User: The target is a bacterial mitomycin resistance protein: MLTNLTALPNIGKAIASDLMAIGIDSSDDLKGKDPQKVFNDLKTVMGHRHDPCVYYTLLSVKHFIDTGESLPWWKFTAKGKADLASSARRTS

The starting antibody Fv, numbered sequentially along each chain: VH: QVQLVESGGGLIQPGGSLRLSCAVSGFTLDDFLLTWVRQAPGKGLEWVSVIFDEEDFKYADSVVGRFTISRDNSKNTLYLQMNSLRAEDTAVYYCASYGEEYYNNAGFDYWGQGTLVTVSS VL: DIQMTQSPSTLSASVGDRVTITCRASQSIKYDLAWYQQKPGKAPKLLIYDDDDLESGVPSRFSGSGSGTEFTLTISSLQPDDFATYYCQQNIFFSRVTFGQGTKVDIK

Here is the predicted structure of the unmutated complex.
Amino acid sequence: MLTNLTALPNIGKAIASDLMAIGIDSSDDLKGKDPQKVFNDLKTVMGHRHDPCVYYTLLSVKHFIDTGESLPWWKFTAKGKADLASSARRTS
Amino acid sequence: QVQLVESGGGLIQPGGSLRLSCAVSGFTLDDFLLTWVRQAPGKGLEWVSVIFDEEDFKYADSVVGRFTISRDNSKNTLYLQMNSLRAEDTAVYYCASYGEEYYNNAGFDYWGQGTLVTVSS
Amino acid sequence: DIQMTQSPSTLSASVGDRVTITCRASQSIKYDLAWYQQKPGKAPKLLIYDDDDLESGVPSRFSGSGSGTEFTLTISSLQPDDFATYYCQQNIFFSRVTFGQGTKVDIK
């Protein structure tokens, strides 16, 4: 549900709508899921809106689910960049 | 209570340099997304730059290579170093931030009062 | 970048009028749209974020609507304090921001 997802940190209406479009309707649907897989699955519904900041947002949500701590998404940029670089094969 | 106060504006000739400061009180710089936005006289708002941390920042195409955003956490101050200034850089420069409670794609809810930069020969 | 186009550029209205300002994005931004009010010599003030959510302390006569590429700011009954310039803003990537060119609301 949109309202359930927007209660998560850093999740606004647009990203919540995108998550629902790939079958993620609640915070419970995110438990145990790999944030990088969710980020990759979002590519088809987001098109030009599919930006690395979306991944940083998903990392912040996983942190909240795991620990109860709500942090801004930009606290996750270092980990997010490292994760995306290692999976994408180096591009110059 | 959050306050953003810009300073360092003035009159400069084309090709010159200025450094703007934004003194922040009421929060720690690490907790907020800090941005420069400018407004040319009689014109609209234009985003200039954002800093997430000392290694992560972005610039508008119109200023990249000429402007440098930075911050000094010990002084709780945001900076904009402006080099190779052009007439089209003439504007009021605002510092602005997303509030801590607007992590979910809010707009800029904290603004300074701005500092005027005039680039004229 | 995503271009934001506001209309009208200027409008004249009387106290009590219903005022509607529109904002069009060159590509879909879904709900990632904010509205600001700015008075001469002052910094912008956030009114609406995430399409239709009112910022704390903003009067309920202000409302936002729309999605995708078409958005509307409505003032249901214009008050003397509302004569100002209004800007829309997209923030689809949290960091790359574009504003509309502004709509000036003048007293008739």

All structures and binding outcomes here are predictions from modeled complexes, not measurements.

What is the verdict on heavy-chain Asp56 to Asn with light-chain Lys30 to Tyr?

Reply: Predicted to be detrimental, so the start remains the reference. Tyr30 still touches target Ala14 and Ser17 but loses lysine's hydrogen bond to Ser17 and salt bridge to Asp18. Asn56 reduces a salt bridge with target Lys81 to a hydrogen bond. Either lost charge could matter.

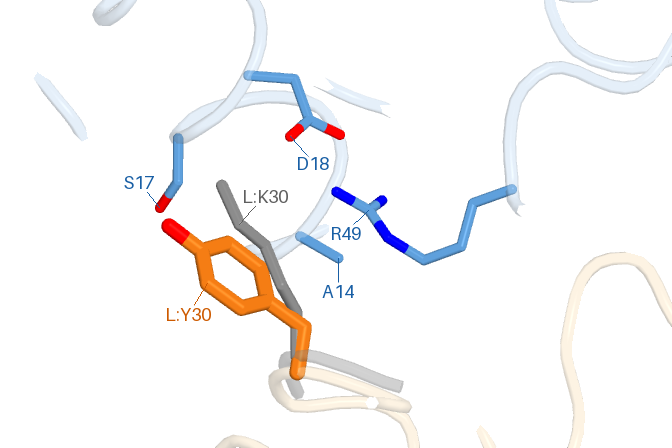
Light-chain Lys30 to Tyr near target Ala14, Ser17, Asp18 and Arg49, with the old side chain gray, the new orange and the target blue. Only one of the repeated predictions is pictured each time, with dashes for its possible hydrogen bonds; a bond that most other predictions lack is treated as absent in the text.

User: Does heavy-chain Asp30 to Asn with light-chain Phe94 to Trp retain, exceed or fall short of the reference's binding?

Reply: It retains it in the model, and the reference stays. Asn30 keeps a backbone hydrogen bond to target Lys75, and Trp94 rests against target Trp73 as phenylalanine does.

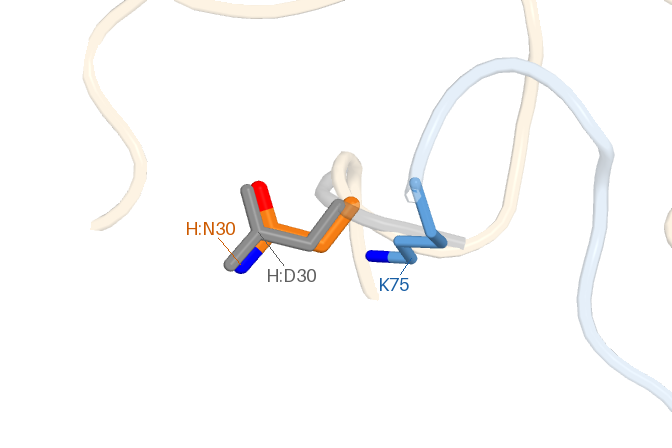
Heavy-chain Asp30 to Asn near target Lys75.

User: Is the variant with heavy-chain Tyr103 to Asp and light-chain Lys30 to Ile a worse binder?

Reply: Yes, it is predicted to be far worse. Asp103 only grazes target Asn10, where tyrosine packs. Ile30 keeps contact with target Arg49 but cannot form lysine's polar bonds.

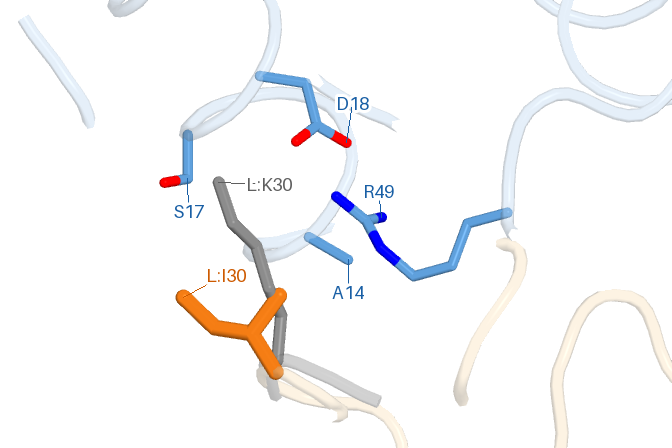
Light-chain Lys30 to Ile near target Ala14, Ser17, Asp18 and Arg49.

User: Does heavy-chain Asn104 to Asp with light-chain Ser28 to Val give better affinity?

Reply: No, predicted affinity is poorer. Asp104 loses contact with target Asn10, perhaps because a charge suits that loop poorly. Val28 preserves the backbone hydrogen bond to target His48, but light-chain Asp50 loses its own to target Lys13.

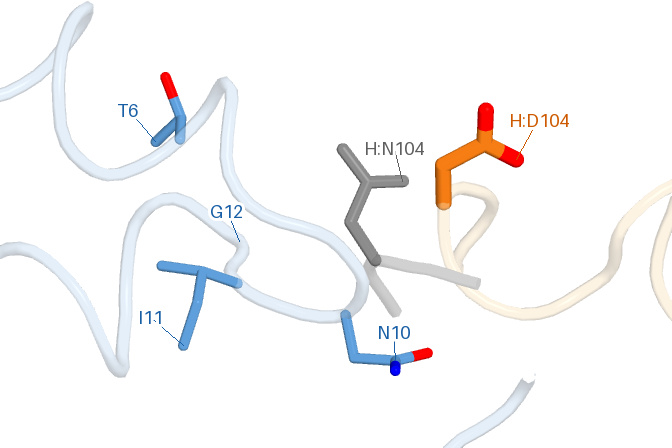
Heavy-chain Asn104 to Asp near target Thr6, Asn10, Ile11 and Gly12.

User: Your verdict on heavy-chain Glu55 to Tyr with light-chain Lys30 to Trp?

Reply: Strongly detrimental, as modeled. Position 55 gives up only a glancing contact with target Lys81, while Trp30 retains just target Arg49. Every Lys30 replacement has a partner mutation, but together they suggest that hydrophobic bulk cannot replace its bonds to target Ser17 and Asp18.

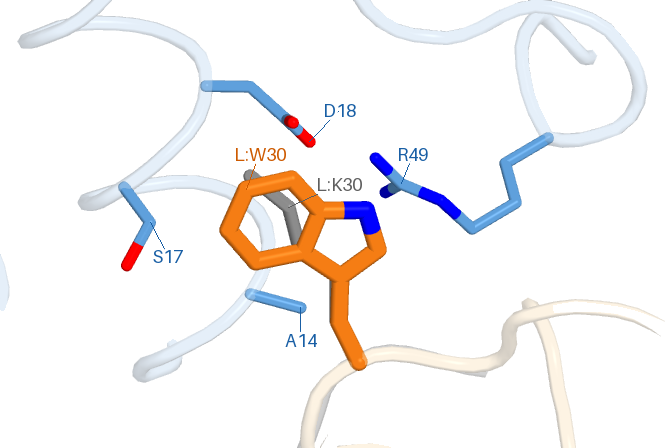
Light-chain Lys30 to Trp near target Ala14, Ser17, Asp18 and Arg49.

User: How does heavy-chain Tyr103 to Trp with heavy-chain Asn104 to His compare?

Reply: It exceeds the reference in predicted binding and replaces it. Both old residues touch only target Asn10. Trp103 instead lies against target Ser70, Leu71, Pro72 and Trp74, with a backbone hydrogen bond to Trp73, while His104 spans target Asn10, Ile11 and Gly12. The larger rings probably help by covering more surface, though their shares cannot be separated.

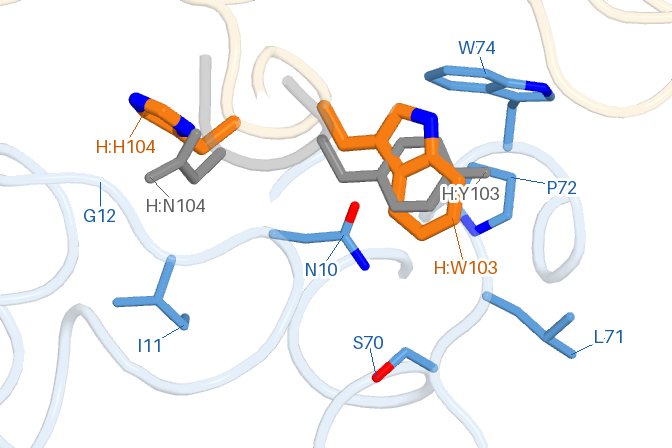
Heavy-chain Tyr103 to Trp and Asn104 to His near target Asn10 to Gly12, Ser70 to Pro72, and Trp74.

User: Is binding worse with light-chain Tyr31 to Arg and light-chain Asp53 to Arg?

Reply: Yes, far worse by prediction. Arg31 loses tyrosine's contact with target Ala14, Arg53 forfeits a salt bridge to target Lys13, and light-chain Asp50's bond there also goes. Added positive charge probably repels that lysine.

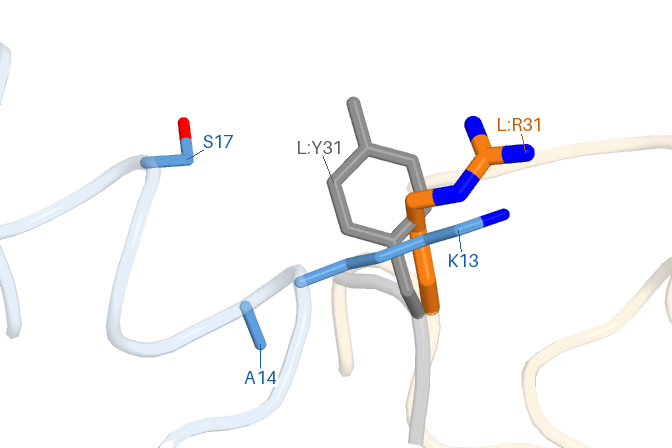
Light-chain Tyr31 to Arg near target Lys13, Ala14 and Ser17.

User: Does heavy-chain Tyr102 to Leu with heavy-chain Gly107 to Ala improve affinity?

Reply: No, predicted affinity is about equal, so the reference stands. Neither position steadily touches the target, before or after, although some light-chain contacts slip away.

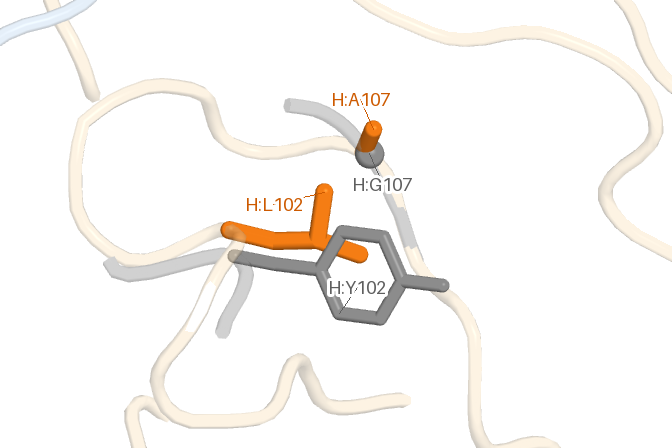
Heavy-chain Tyr102 to Leu and Gly107 to Ala, with no target residue close enough to draw.

User: And the verdict on heavy-chain Tyr98 to Ser with light-chain Asp53 to Glu?

Reply: Predicted to be beneficial, making this the new reference. The contacts do not explain it: Ser98 loses a faint touch on target Trp74, Glu53 only brushes target Lys13 instead of forming a salt bridge, and heavy-chain Asp56 loses its bridge to target Lys81.

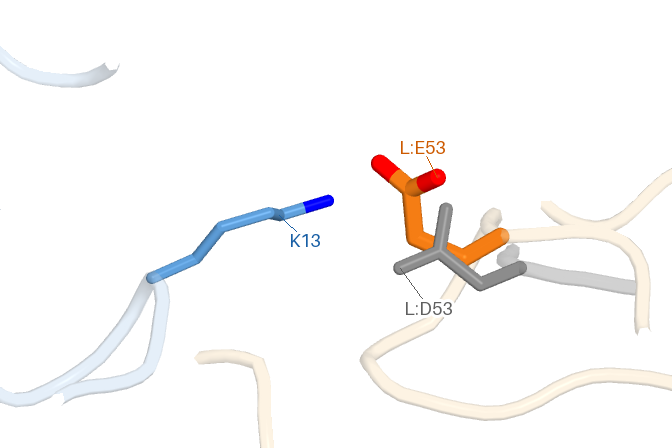
Light-chain Asp53 to Glu near target Lys13.

User: Where does light-chain Glu53 to Leu with light-chain Phe93 to Trp stand?

Reply: It retains the predicted binding without displacing the reference. Trp93 covers the same target patch as phenylalanine: Asp51, Cys53, Val54 and Trp73. Leu53 leaves target Lys13, but light-chain Asp51 gains a salt bridge there, possibly compensating.

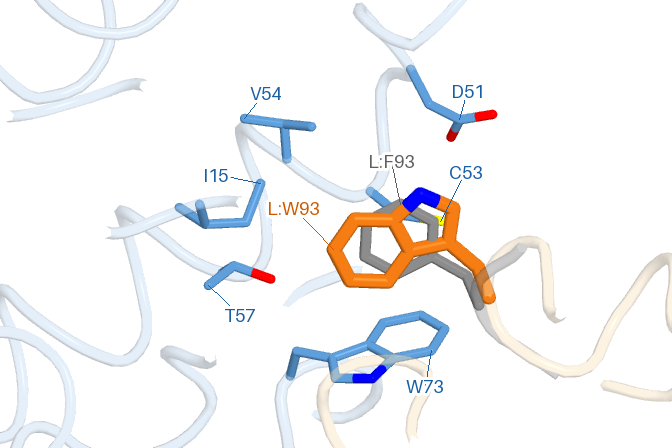
Light-chain Phe93 to Trp near target Ile15, Asp51, Cys53, Val54, Thr57 and Trp73.

User: Is light-chain Ser28 to Phe with light-chain Arg96 to His worse?

Reply: Yes, modeled binding is worse. Phe28 keeps the backbone bond to target His48, but the shorter, mostly neutral His96 loses arginine's salt bridge to target Asp51, a plausible cause. Light-chain Asp50 also releases target Lys13.

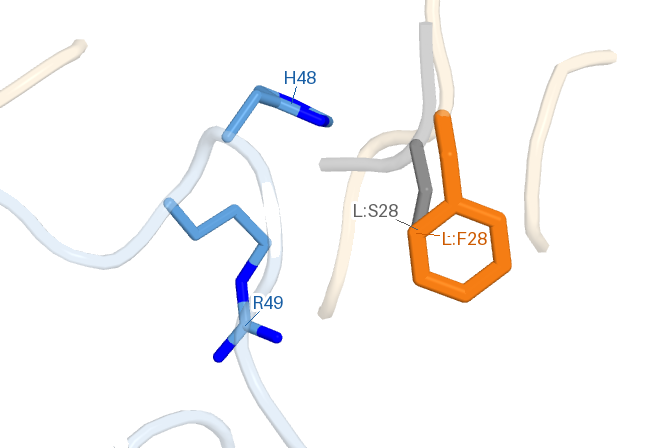
Light-chain Ser28 to Phe near target His48 and Arg49.

User: Does heavy-chain His104 to Tyr with light-chain Ile29 to Tyr raise affinity?

Reply: No, predicted affinity is much poorer. Tyr104 keeps histidine's contacts, and position 29 still only skims target Arg49. Light-chain Lys30 loses its packing on Arg49, so a bulkier neighbor may distort its loop, but the contacts explain little.

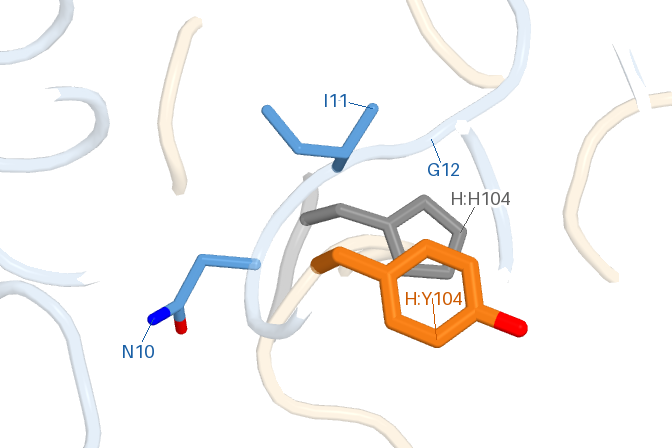
Heavy-chain His104 to Tyr near target Asn10, Ile11 and Gly12.

User: What is the verdict on light-chain Gln27 to Thr with light-chain Asp50 to Asn?

Reply: Strongly detrimental in the prediction. Thr27 still meets target His48, but Asn50 loses the backbone hydrogen bond with target Lys13. Aspartate's charge may help hold that lysine close.

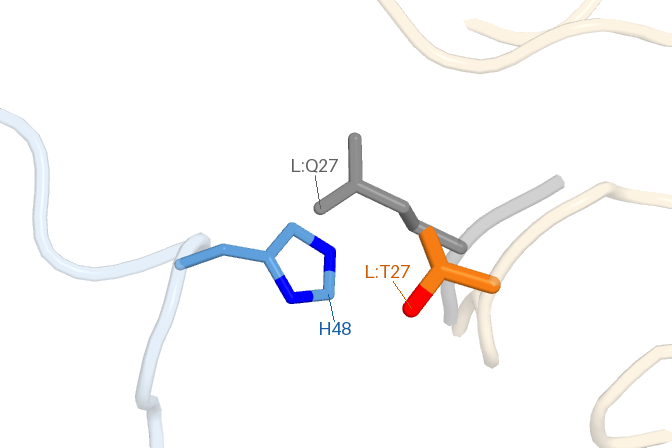
Light-chain Gln27 to Thr near target His48.

User: How does light-chain Ser28 to Tyr with light-chain Phe93 to Asn measure up?

Reply: It falls far short in predicted binding. Tyr28 keeps the backbone bond to target His48. Asn93 hydrogen-bonds to the backbone of target His48 and Arg49 but abandons Cys53, Val54 and Trp73, suggesting that polar bonds cannot replace this hydrophobic packing.

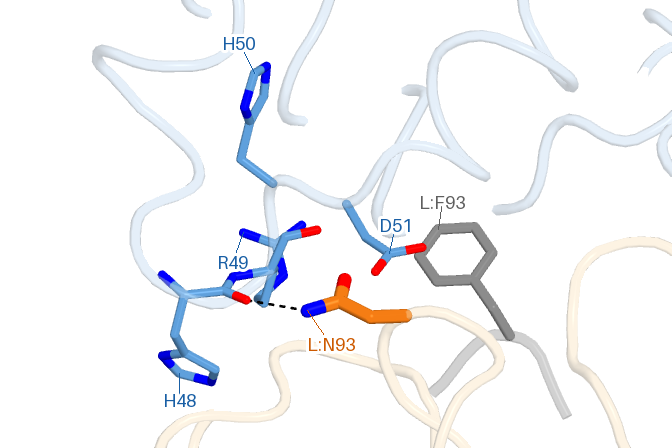
Light-chain Phe93 to Asn near target His48, Arg49, His50 and Asp51, with the old binder laid onto the new pose.

User: Is binding worse with heavy-chain Phe52 to Ile and heavy-chain Trp103 to Leu?

Reply: Yes, it is predicted to be worse, and the pose shifts. Ile52 keeps target Trp73 but loses Trp74. Leu103 leaves target Pro72, Trp73 and Trp74 for Asn10 and Ile11. Branched side chains seem to fit this ring-rich surface less well.

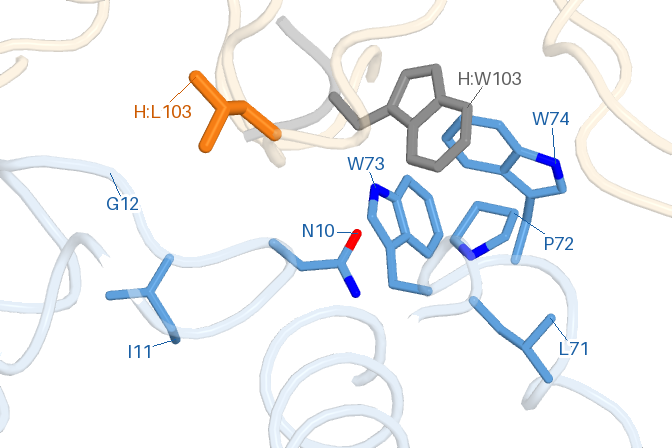
Heavy-chain Trp103 to Leu near target Asn10 to Gly12 and Leu71 to Trp74.

User: Does heavy-chain Trp103 to Ile with light-chain Phe93 to Trp give better affinity?

Reply: No, predicted affinity is far poorer, again with a shifted pose. Ile103 reaches only target Asn10, and heavy-chain His104 loses target Ile11 and Gly12. Trp93 adds target Ile15 and was tolerated earlier, so losing Trp103 is the likelier cause.

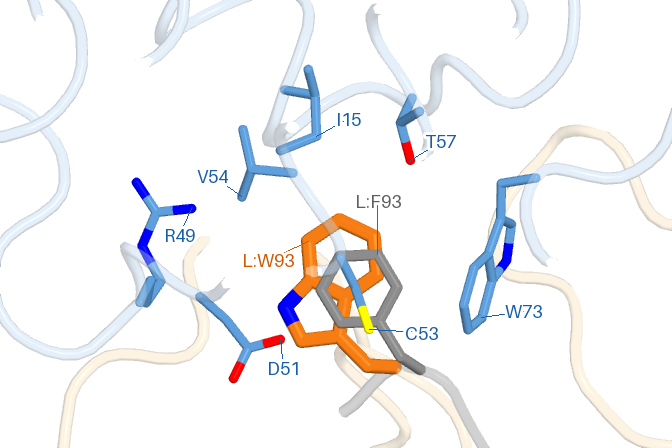
Light-chain Phe93 to Trp near target Ile15, Arg49, Asp51, Cys53, Val54, Thr57 and Trp73.

User: Your verdict on heavy-chain Phe52 to Ile with heavy-chain Lys58 to Tyr?

Reply: Predicted to be strongly detrimental. Ile52 still touches target Trp73 and Trp74, and neither residue at 58 makes steady contact. However, light-chain Phe93 loses target Cys53, Val54 and Trp73, so the harm may be indirect.

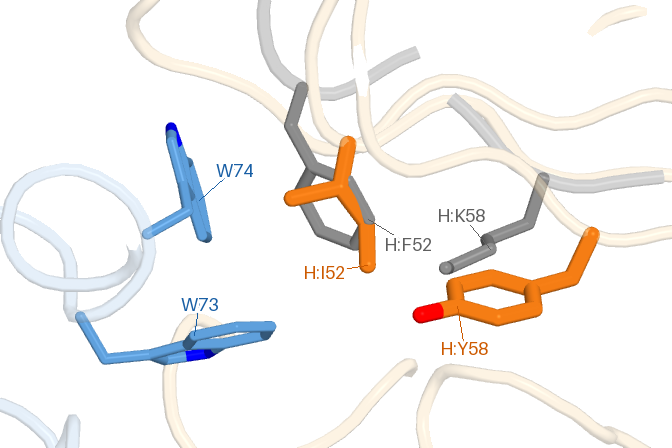
Heavy-chain Phe52 to Ile and Lys58 to Tyr near target Trp73 and Trp74.

User: Does heavy-chain Trp103 to Tyr with light-chain Arg96 to Pro retain, exceed or fall short of the reference's binding?

Reply: It falls far short in the model. Tyr103 keeps the backbone bond to target Trp73 but no longer packs against Pro72 and Trp74. Pro96 loses the salt bridge to target Asp51 and may constrain its loop. Both could contribute.

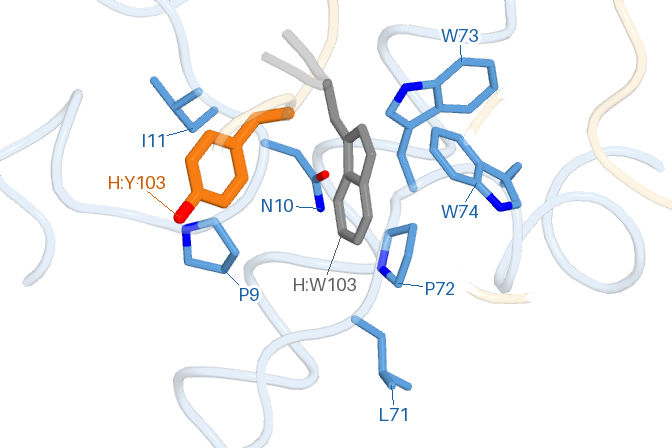
Heavy-chain Trp103 to Tyr near target Pro9 to Ile11 and Leu71 to Trp74.

User: Which design is best overall?

Reply: The one carrying heavy-chain Tyr98 to Ser, Tyr103 to Trp and Asn104 to His, plus light-chain Asp53 to Glu. It is predicted to bind far better than the start, with a confidently modeled interface.

Its sequence is: VH: QVQLVESGGGLIQPGGSLRLSCAVSGFTLDDFLLTWVRQAPGKGLEWVSVIFDEEDFKYADSVVGRFTISRDNSKNTLYLQMNSLRAEDTAVYYCASSGEEYWHNAGFDYWGQGTLVTVSS VL: DIQMTQSPSTLSASVGDRVTITCRASQSIKYDLAWYQQKPGKAPKLLIYDDDELESGVPSRFSGSGSGTEFTLTISSLQPDDFATYYCQQNIFFSRVTFGQGTKVDIK

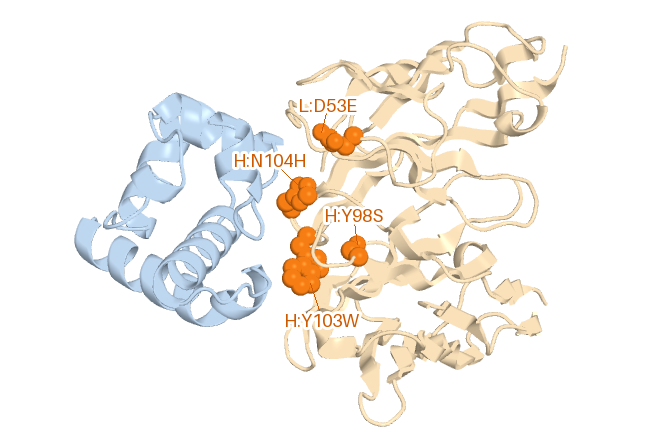
The final complex, with the target pale blue, the binder pale orange and side chains that differ from the start as orange spheres.

User: What does this target want from a binder?

Reply: The predictions favor aromatic cover around target Pro72, Trp73 and Trp74: heavy-chain Trp103 and Phe52, supported by heavy-chain Leu33, and Phe or Trp at light-chain 93, which also covers target Cys53 and Val54. Heavy-chain His104 suits the target loop from Asn10 to Gly12.

They also favor complementary charges: light-chain Lys30 for target Asp18, light-chain Arg96 for target Asp51, and light-chain Asp50 and Asp52 for target Lys13, with light-chain Tyr31 packed alongside.

Since mutations come in pairs, individual preferences are inferences. The predictions argue against smaller side chains at heavy-chain 52 or 103, a small polar one at light-chain 93, positive charge near target Lys13, and removing the charge at light-chain 30, 50 or 96.